Substitutions in a nanobody against an L,D-transpeptidase domain from Pseudomonadota: a step-by-step review

The target is an L,D-TPase catalytic domain-containing protein; enzymes of this family typically cross-link the bacterial cell wall. Target sequence: MAEWIVDAADNLGLPFVIVDKTDARVFVFDAGGRILGAAPALLGVARGDHTVPGIGDREYSDMPPEDRTTPAGRFVAALGRNLRGEDVVWVDYDSAVSLHRVITTQPKERRLQRLATPTPLDNRISYGCINVPARFYEKVVSPAFTGTNGIVYVLPETRSVREVFGSYDVEQWVRHQSVVQAP
The binder is a 123-residue nanobody (VHH), and work began from this sequence: QVQLVESGGGLVQAGGSLRLSCAASGATLSDYLWTWFRQAPGKEREFVAAVDGLSGPTTYLPSVKGRFTISRDNAKNTVYLQMSSLKPEDTAVYYCGGLRPGGSLDSRSYYYWGQGTQVTVSS

The two are predicted to dock like this:
Amino acid sequence: MAEWIVDAADNLGLPFVIVDKTDARVFVFDAGGRILGAAPALLGVARGDHTVPGIGDREYSDMPPEDRTTPAGRFVAALGRNLRGEDVVWVDYDSAVSLHRVITTQPKERRLQRLATPTPLDNRISYGCINVPARFYEKVVSPAFTGTNGIVYVLPETRSVREVFGSYDVEQWVRHQSVVQAP
Amino acid sequence: QVQLVESGGGLVQAGGSLRLSCAASGATLSDYLWTWFRQAPGKEREFVAAVDGLSGPTTYLPSVKGRFTISRDNAKNTVYLQMSSLKPEDTAVYYCGGLRPGGSLDSRSYYYWGQGTQVTVSS
């Protein structure tokens, strides 16, 4: 898949990220399609590929669990800061989805443990944002986006690639299983 | 309100050159991904070139690579497309686009477009 993205210039000459929601994994590539790293990720509580209009303007207390999706799509992303001044990679501004270091401020959520399990089944806990291990963010994600925009591909899990990416040729999207293991 | 205005199109002989300009107003677009697309009559809009506003890397449609050069001047909030060795197949309306980080390439949220400038290459 990454080789096809580069050959088709779909990434527009930018570094890119593939978010596999089914396996709850993140893969980071340079502009030429060389993998820079991979890691497990935490995703929004709700299964699904859609977003609710206006969701990015809501308080978390106003977001029922069924609306807490990580939307599928192709996004131009960049380093920025959240409302607390912490650096993040902004992915989808409409839904306020960012890619960031795992949040550990609520220990009962057990986010570090969820990231450590071999199953993706416990990786759904967020309001939609993509959480990765802090070291992976610092060593791989942040450097890849430093001084550049990038493309984030959030792969669909309930809809087809064609349905989400429009006229994109679905036959060229292969569910990826061949990847570099995270350190 | 972000507005993009293309200029510099016109009629040119095959083998000739043109320089397109895309001026932005209503916001500073220095962090945006800048693009050029083109649309010939009866055809779908086709990607031509992109330049990242932060880092400056460029990407080109294979058929124009080596003939077209995209560049930007963030101080003037302007993107350029230098076209050389023009061919009749390059005849199209050329559109400038700007995509804000956090915008979707598919839904076009935070993707701003100009009205286009006509380029006609005669044989």

Residues are numbered sequentially along each chain, not by an antibody scheme. The site on the target combines two loop stretches (A9 to L14, and G147 to N149), strand residues R74 to A78 and W90 to D92, I151, and the helical residues Y93, D94, V164 and F165. In the starting design, CDR2 and L33 of CDR1 covered the loops, while CDR3 lay along the strand around V76. No binding was ever measured: the structures and the effects on affinity described here all come from computation.

The first step was S55→H, in CDR2. The binder's S55 hydrogen-bonded to the target's T148 and packed against it. The variant was predicted to bind more weakly, so the starting design remained the parent sequence. The model could not place H55 reliably, so its contacts cannot be read. Histidine is much larger than serine, and may be too bulky beside T148.

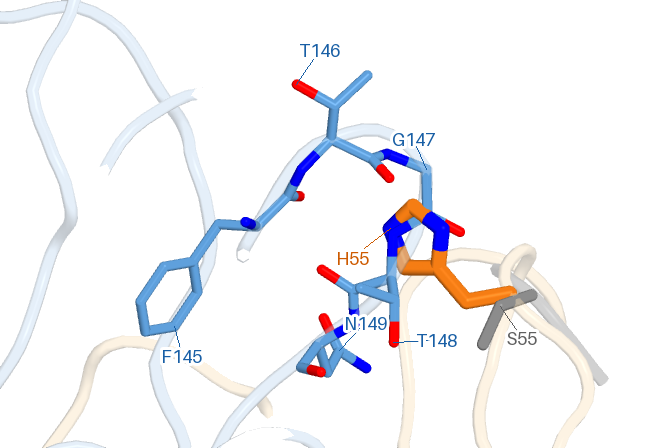
S55→H laid onto the earlier pose, with the old side chain gray, the new one orange and target residues including T148 and N149 blue. The close-ups each come from a single predicted structure, whose polar contacts are dashed; a bond that most other predictions lack is treated as absent in the text.

Next came Y110→N, late in CDR3. Y110 packed on the target's Y93 and hydrogen-bonded to D94. Predicted affinity rose by a large margin, and N110 was carried forward. Yet N110 made only slight contact with D94, and F47 and A50 lost their packing on L12. P57 now packed on L14, and G103 gained a backbone pairing with V91. Those small additions do not account for so large a predicted gain.

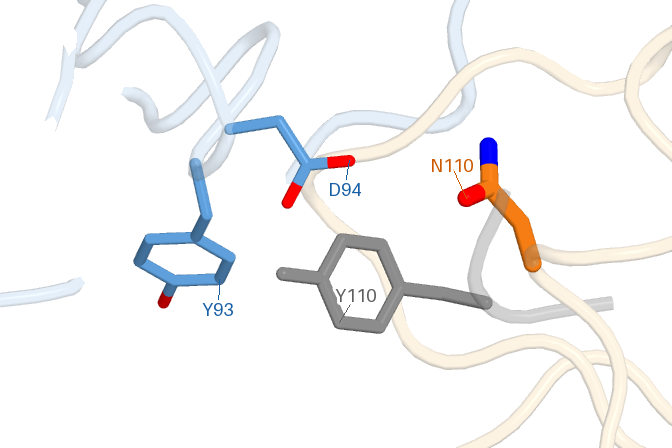
Y110→N beside the target's Y93 and D94.

The third step was G102→M. G102, in the middle of CDR3, paired backbone to backbone with the target's V76 and Y93. The variant scored far below the parent sequence, which was kept. No trustworthy placement emerged for M102. Glycine has no side chain, so the likely problem is the bulk added where the two chains run close.

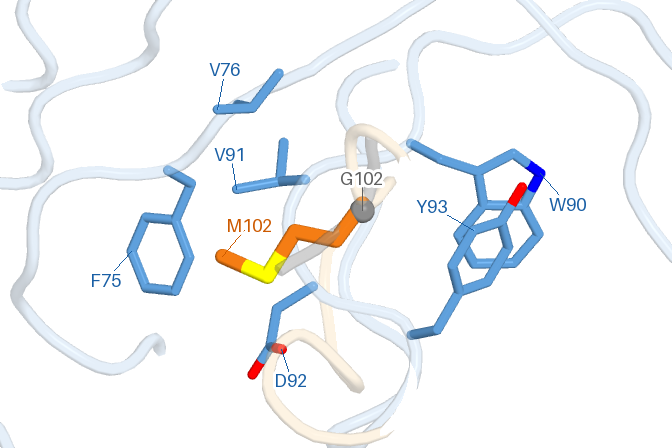
G102→M laid onto the earlier pose, near the target's V76 and Y93.

Two substitutions followed together: L54→F in CDR2, where leucine packed on G147 and T148, and N110→G, which removed a side chain that only grazed D94. The pair brought a large predicted loss and was dropped. F54 actually spread onto N149 as well, and the binder's R100 formed a salt bridge with D94, while G110 had no steady contact. P101 lost its packing on V76 and G103 its pairing with V91. The contacts do not explain the size of the drop, nor show which substitution caused it.

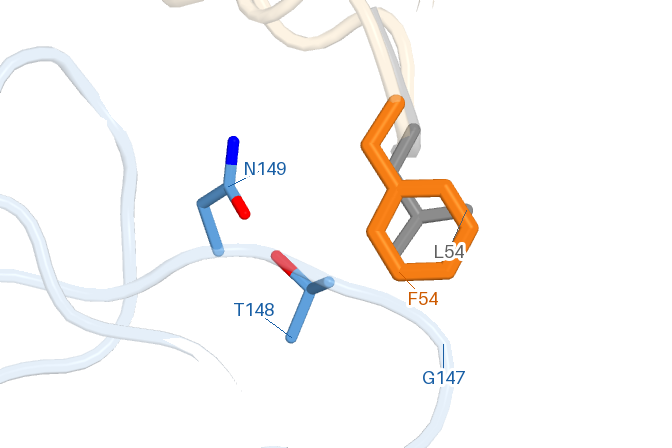
L54→F against the target's G147, T148 and N149.

G102→A then tested the smallest possible side chain at the glycine that pairs with V76 and Y93. Predicted affinity fell steeply again, and the parent sequence stood. A102 had no dependable pose either. That fits the idea that even a methyl group is unwelcome here.

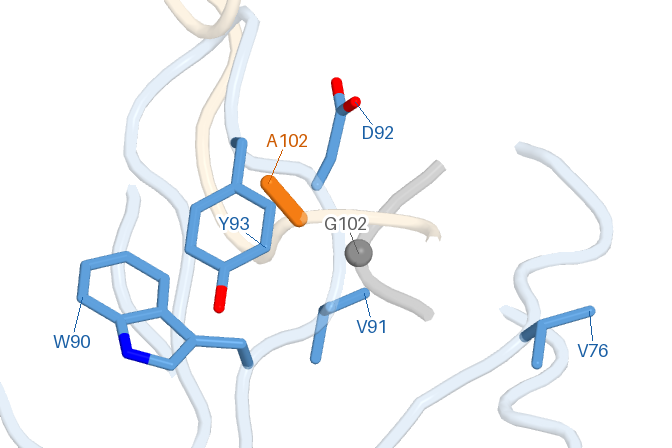
G102→A laid onto the earlier pose, with the target's V76, V91 and Y93 among the residues drawn.

The next step joined T59→Q in CDR2 to G103→N in CDR3. T59 packed on L12 and hydrogen-bonded to its backbone; G103 paired with the backbones of V76 and V91. The double variant was predicted to bind much more weakly and was set aside. The whole pose shifted. Q59 still packed on L12 but lost the hydrogen bond, and N103 kept V76 but not V91. Fewer polar contacts may have contributed, though the two substitutions cannot be separated.

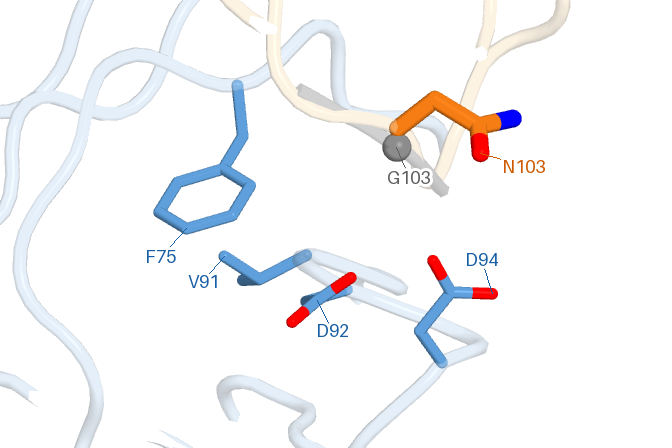
G103→N near the target's F75, V91, D92 and D94.

Attention moved to CDR1 with D31→N and Y32→F, at two positions that had no steady contact with the target. Together they scored above the parent sequence, a plain predicted gain, and both were carried forward. The backbone of N31 now hydrogen-bonded to N149, and F32 lightly touched the same residue. Losing the negative charge of D31 may have eased this approach, but the pair was never split.

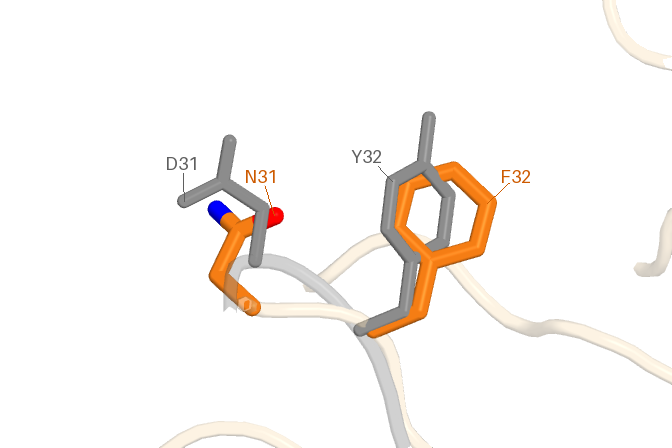
D31→N and Y32→F in CDR1, where no target residue is close enough to be drawn.

Three substitutions came next: F32→T, at the light contact with N149; T59→V, at the residue bonded to the L12 backbone; and G102→L, at the glycine paired with V76 and Y93. The triple variant fared far worse in prediction, and the parent sequence was retained. None of the three new residues could be placed with confidence. A large side chain at 102 is a plausible contributor, and valine also lacks threonine's hydroxyl, but the step isolates neither.

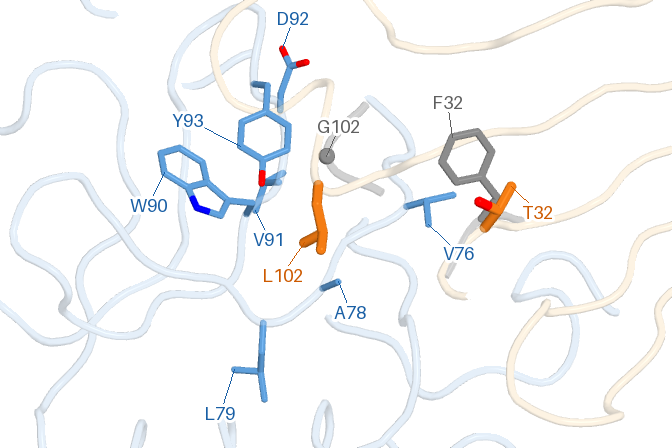
F32→T and G102→L laid onto the earlier pose, with target residues including V76, V91 and Y93.

T59→R was tried alone, again replacing the threonine that packed on L12 and bonded to its backbone. It was predicted to bind more weakly, and T59 stayed. R59 packed on both A9 and L12, but the hydrogen bond vanished. Elsewhere, L33 reached V76 and N110 hydrogen-bonded to D94, while G103 lost V91. The missing hydrogen bond is a likely part of the cost.

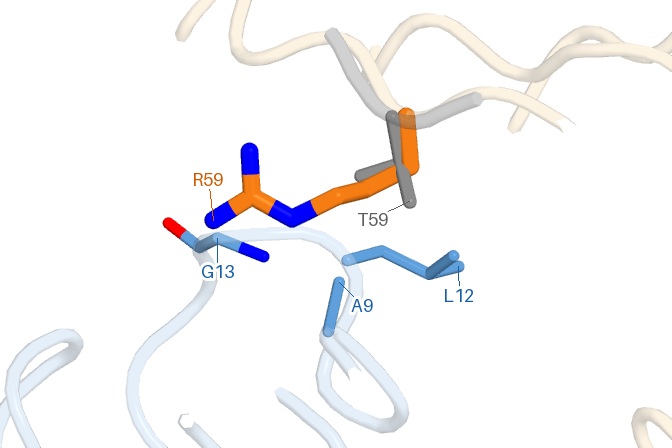
T59→R beside the target's A9, L12 and G13.

Then came G103→I, at the CDR3 glycine paired with V76 and V91. The result was a predicted loss, and the glycine was kept. I103 held both backbone pairings, and the only recorded casualty was P101's packing on V76. The contacts say little here; the bulk of isoleucine may simply fit this spot less well.

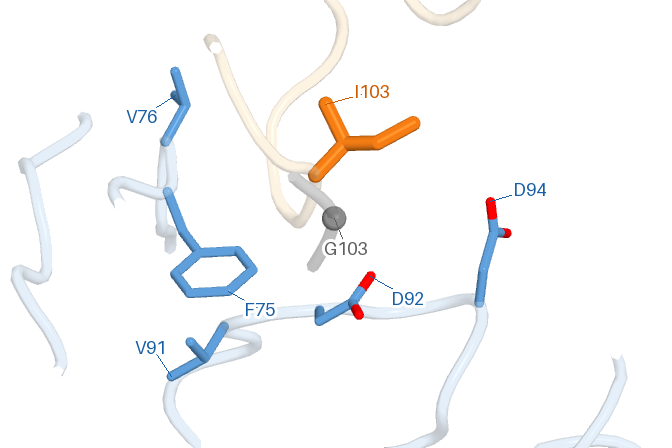
G103→I near the target's V76 and V91.

The next variant carried A50→M, L54→T and L105→Y. A50 just grazed L12, L54 packed on G147 and T148, and L105 packed on R74, V76 and I151 while pairing with the backbone of R74. Predicted affinity dropped heavily, leaving the parent sequence in place. The pose shifted: M50 packed on L14, T54 lost steady contact, and Y105 kept its earlier contacts while adding a hydrogen bond to the backbone of D10. N31 lost its bond to N149. Replacing greasy L54 with small, polar threonine may have weakened the hold on the 147–148 loop, but the three effects are mixed.

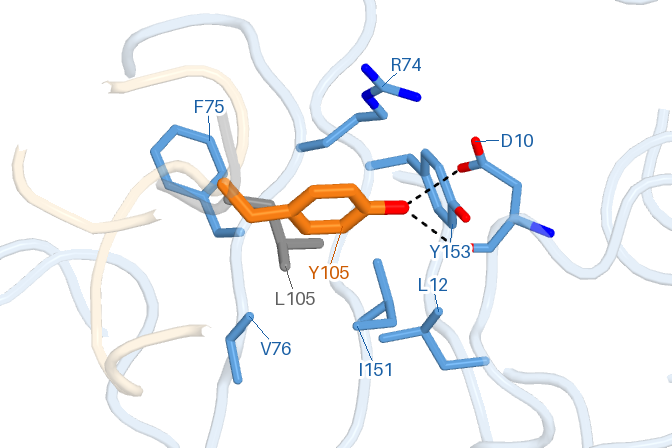
L105→Y with the target's D10, R74, V76 and I151 among the residues drawn.

G102→A returned, now in a parent sequence carrying N31 and F32. G102 still paired with V76 and Y93. The variant again landed far below the parent sequence in the predictions, which did not change. Alanine once more had no reliable pose, so the new CDR1 had not made room for a side chain at 102.

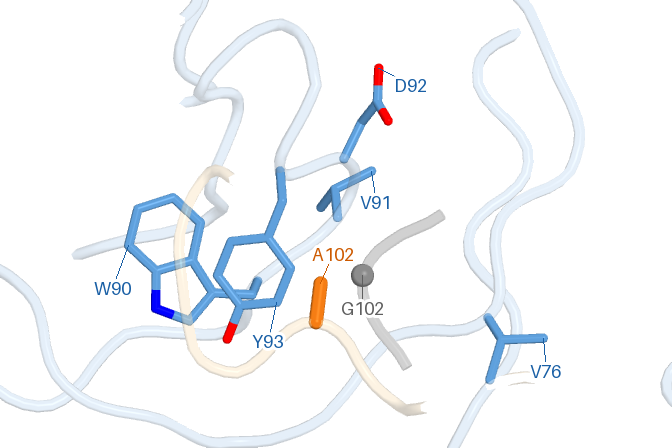
G102→A laid onto the earlier pose in the updated parent, near the target's V76 and Y93.

F32→G, L105→R and D106→P were then combined. F32 lightly touched N149, L105 packed on R74, V76 and I151, and D106 formed a salt bridge with R74. A steep predicted loss followed, and none was kept. No new residue had a credible placement. Two of the changes work against R74: arginine brings a like charge close to it, and proline removes the opposite charge. This is a reasonable suspicion, not an isolated effect.

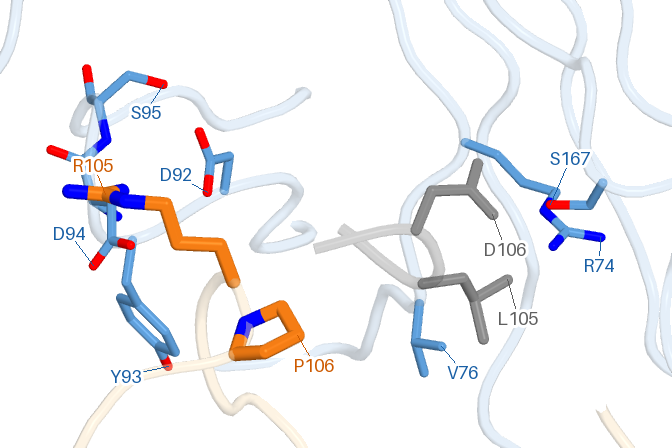
L105→R and D106→P laid onto the earlier pose, near the target's R74 and V76.

T59→I, alone, put a greasy side chain where threonine had packed on L12 and bonded to its backbone. It too scored below the parent sequence, so threonine remained. I59 packed on A9 and L12 but could not replace the hydrogen bond, and G103 lost V91. As with arginine, more packing did not make up for the missing polar contact.

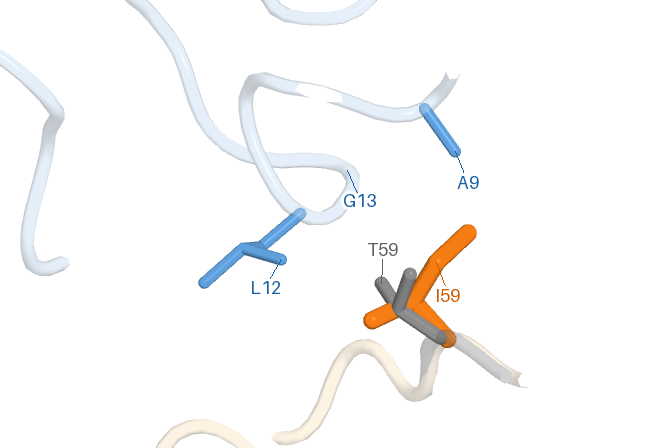
T59→I beside the target's A9, L12 and G13.

D52→K and G102→L were introduced together. D52, in CDR2, packed on L14 and N149 and hydrogen-bonded to N149; G102 held its usual pairing with V76 and Y93. The model predicted far weaker binding, and the parent sequence continued unchanged. Neither new residue was placed reliably. Leucine's bulk at 102 is a likely factor, while the effect of reversing the charge at 52 cannot be judged from this pair.

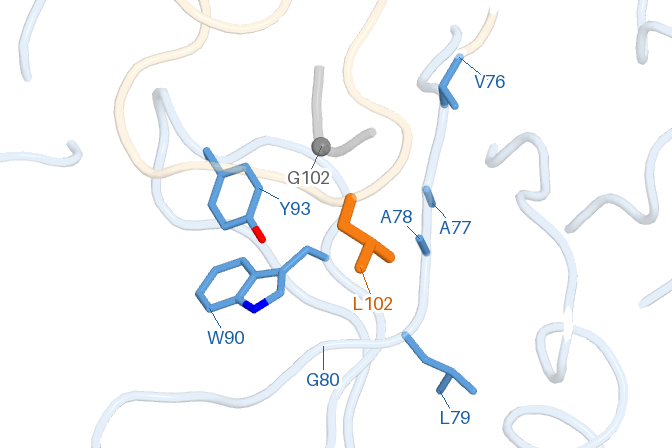
G102→L laid onto the earlier pose, with the target's V76 and Y93 among the residues drawn.

D52→Q tested position 52 by itself, replacing the same contacts with L14 and N149. Predicted affinity fell, and aspartate was kept. Q52 was not idle: it hydrogen-bonded to T148 and to the backbone of N149, and packed on both. But the pose shifted, costing N31 its bond to N149, L33 its packing on L12 and L54 its packing on T148. Glutamine's longer side chain may suit this spot less well than compact aspartate.

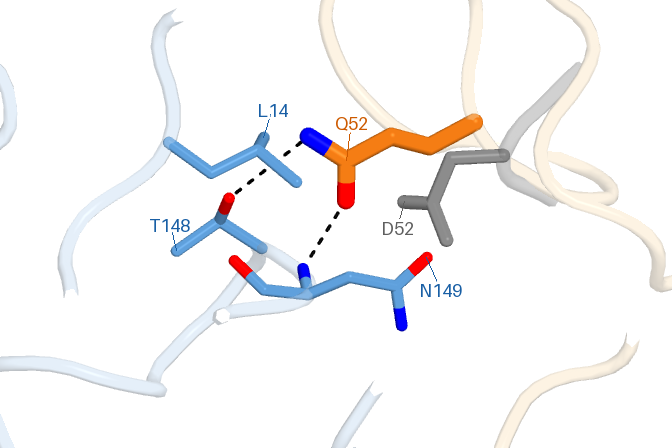
D52→Q against the target's L14, T148 and N149.

Another triple variant brought P57→T, D106→N and R108→P. P57 packed on G13 and L14, D106 made its salt bridge with R74, and R108 had no steady contact. This one was predicted to bind more tightly, and all three substitutions were carried forward. T57 kept the contacts of P57, and P108 still touched nothing steadily. N106 gave up the salt bridge but hydrogen-bonded to R74 and to the backbone of F165, and packed on R74. D52 also gained a bond to the backbone of N149, while S55 lost its hydrogen bond to T148. Asparagine's neutral polar group may serve both neighbors, but credit cannot be divided among the three.

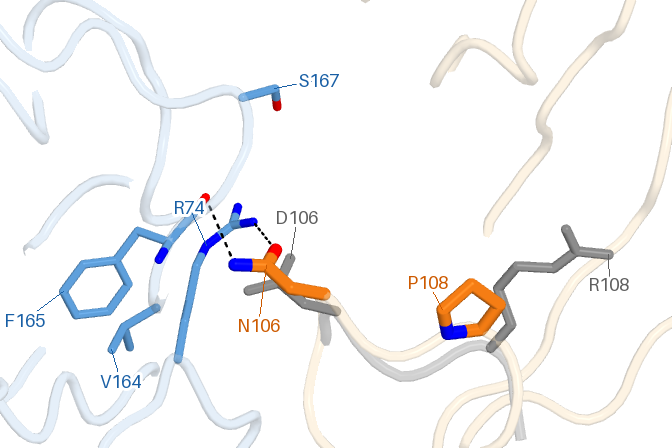
D106→N and R108→P near the target's R74, V164 and F165.

The following step combined S55→D, T59→N and L105→F. S55 packed on T148, T59 packed on L12 and bonded to its backbone, and L105 packed on R74, F75, V76 and I151 while pairing with R74. The predictions put the variant far behind the parent sequence, and it was discarded. All three new residues lacked a reliable pose, so the contacts offer no explanation and no single substitution can be blamed.

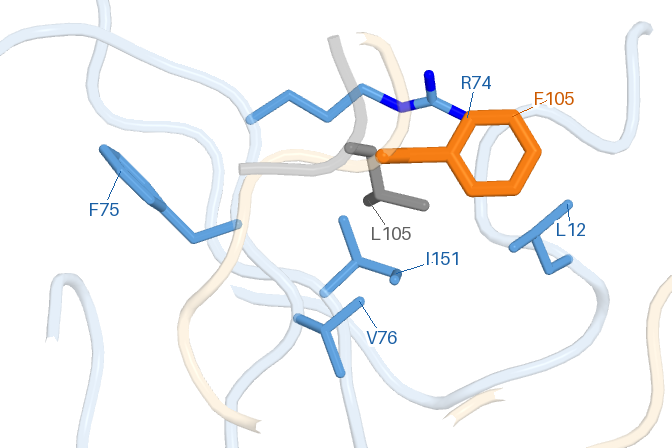
L105→F laid onto the earlier pose, near the target's R74, F75, V76 and I151.

That was the last step, so the best design overall is the parent sequence carrying N31, F32, T57, N106, P108 and N110. It is predicted to bind far more tightly than the starting design, with a confidently modeled interface. Final sequence: QVQLVESGGGLVQAGGSLRLSCAASGATLSNFLWTWFRQAPGKEREFVAAVDGLSGTTTYLPSVKGRFTISRDNAKNTVYLQMSSLKPEDTAVYYCGGLRPGGSLNSPSNYYWGQGTQVTVSS

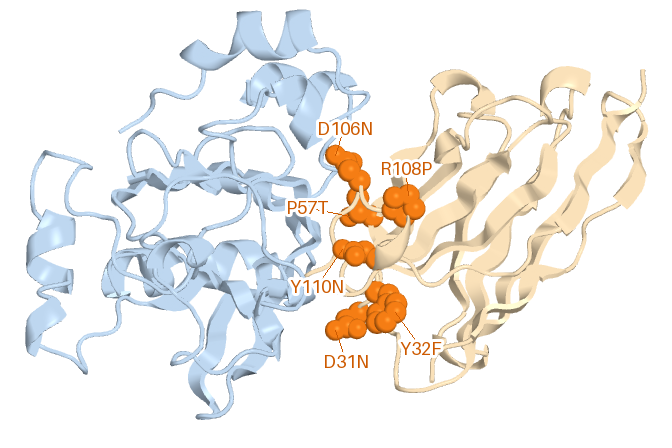
The whole final complex, with the target pale blue, the binder pale orange and the side chains that differ from the start shown as orange spheres.

For this target, the predictions favor a CDR3 that lies close along the strand around V76, with CDR2 and CDR1 gripping the two loops. The firmest lesson is glycine at 102: alanine and methionine each failed there alone, and leucine failed in both combinations that included it. Glycine is also preferred at 103, where isoleucine alone was worse and asparagine appeared only in a losing pair.

Position 59 favors threonine, a small side chain that both packs on L12 and hydrogen-bonds to its backbone. Arginine and isoleucine kept the packing, lost the bond and scored lower. Position 52 favors aspartate over glutamine against L14 and N149, and position 55 favors small serine over histidine beside T148. At 110, asparagine was strongly preferred to tyrosine, for reasons the contacts leave open.

Other lessons are less certain because the substitutions came in groups. Leucine at 54 and 105 looks worth keeping for its greasy contacts, since every variant that changed either one lost ground. Asparagine at 106, facing R74 and F165, belonged to a winning set, as did N31 with F32, and T57 with P108. What the predictions advise against is any side chain at 102, trading the polar contact at 59 for extra bulk, and changing several contact residues at once.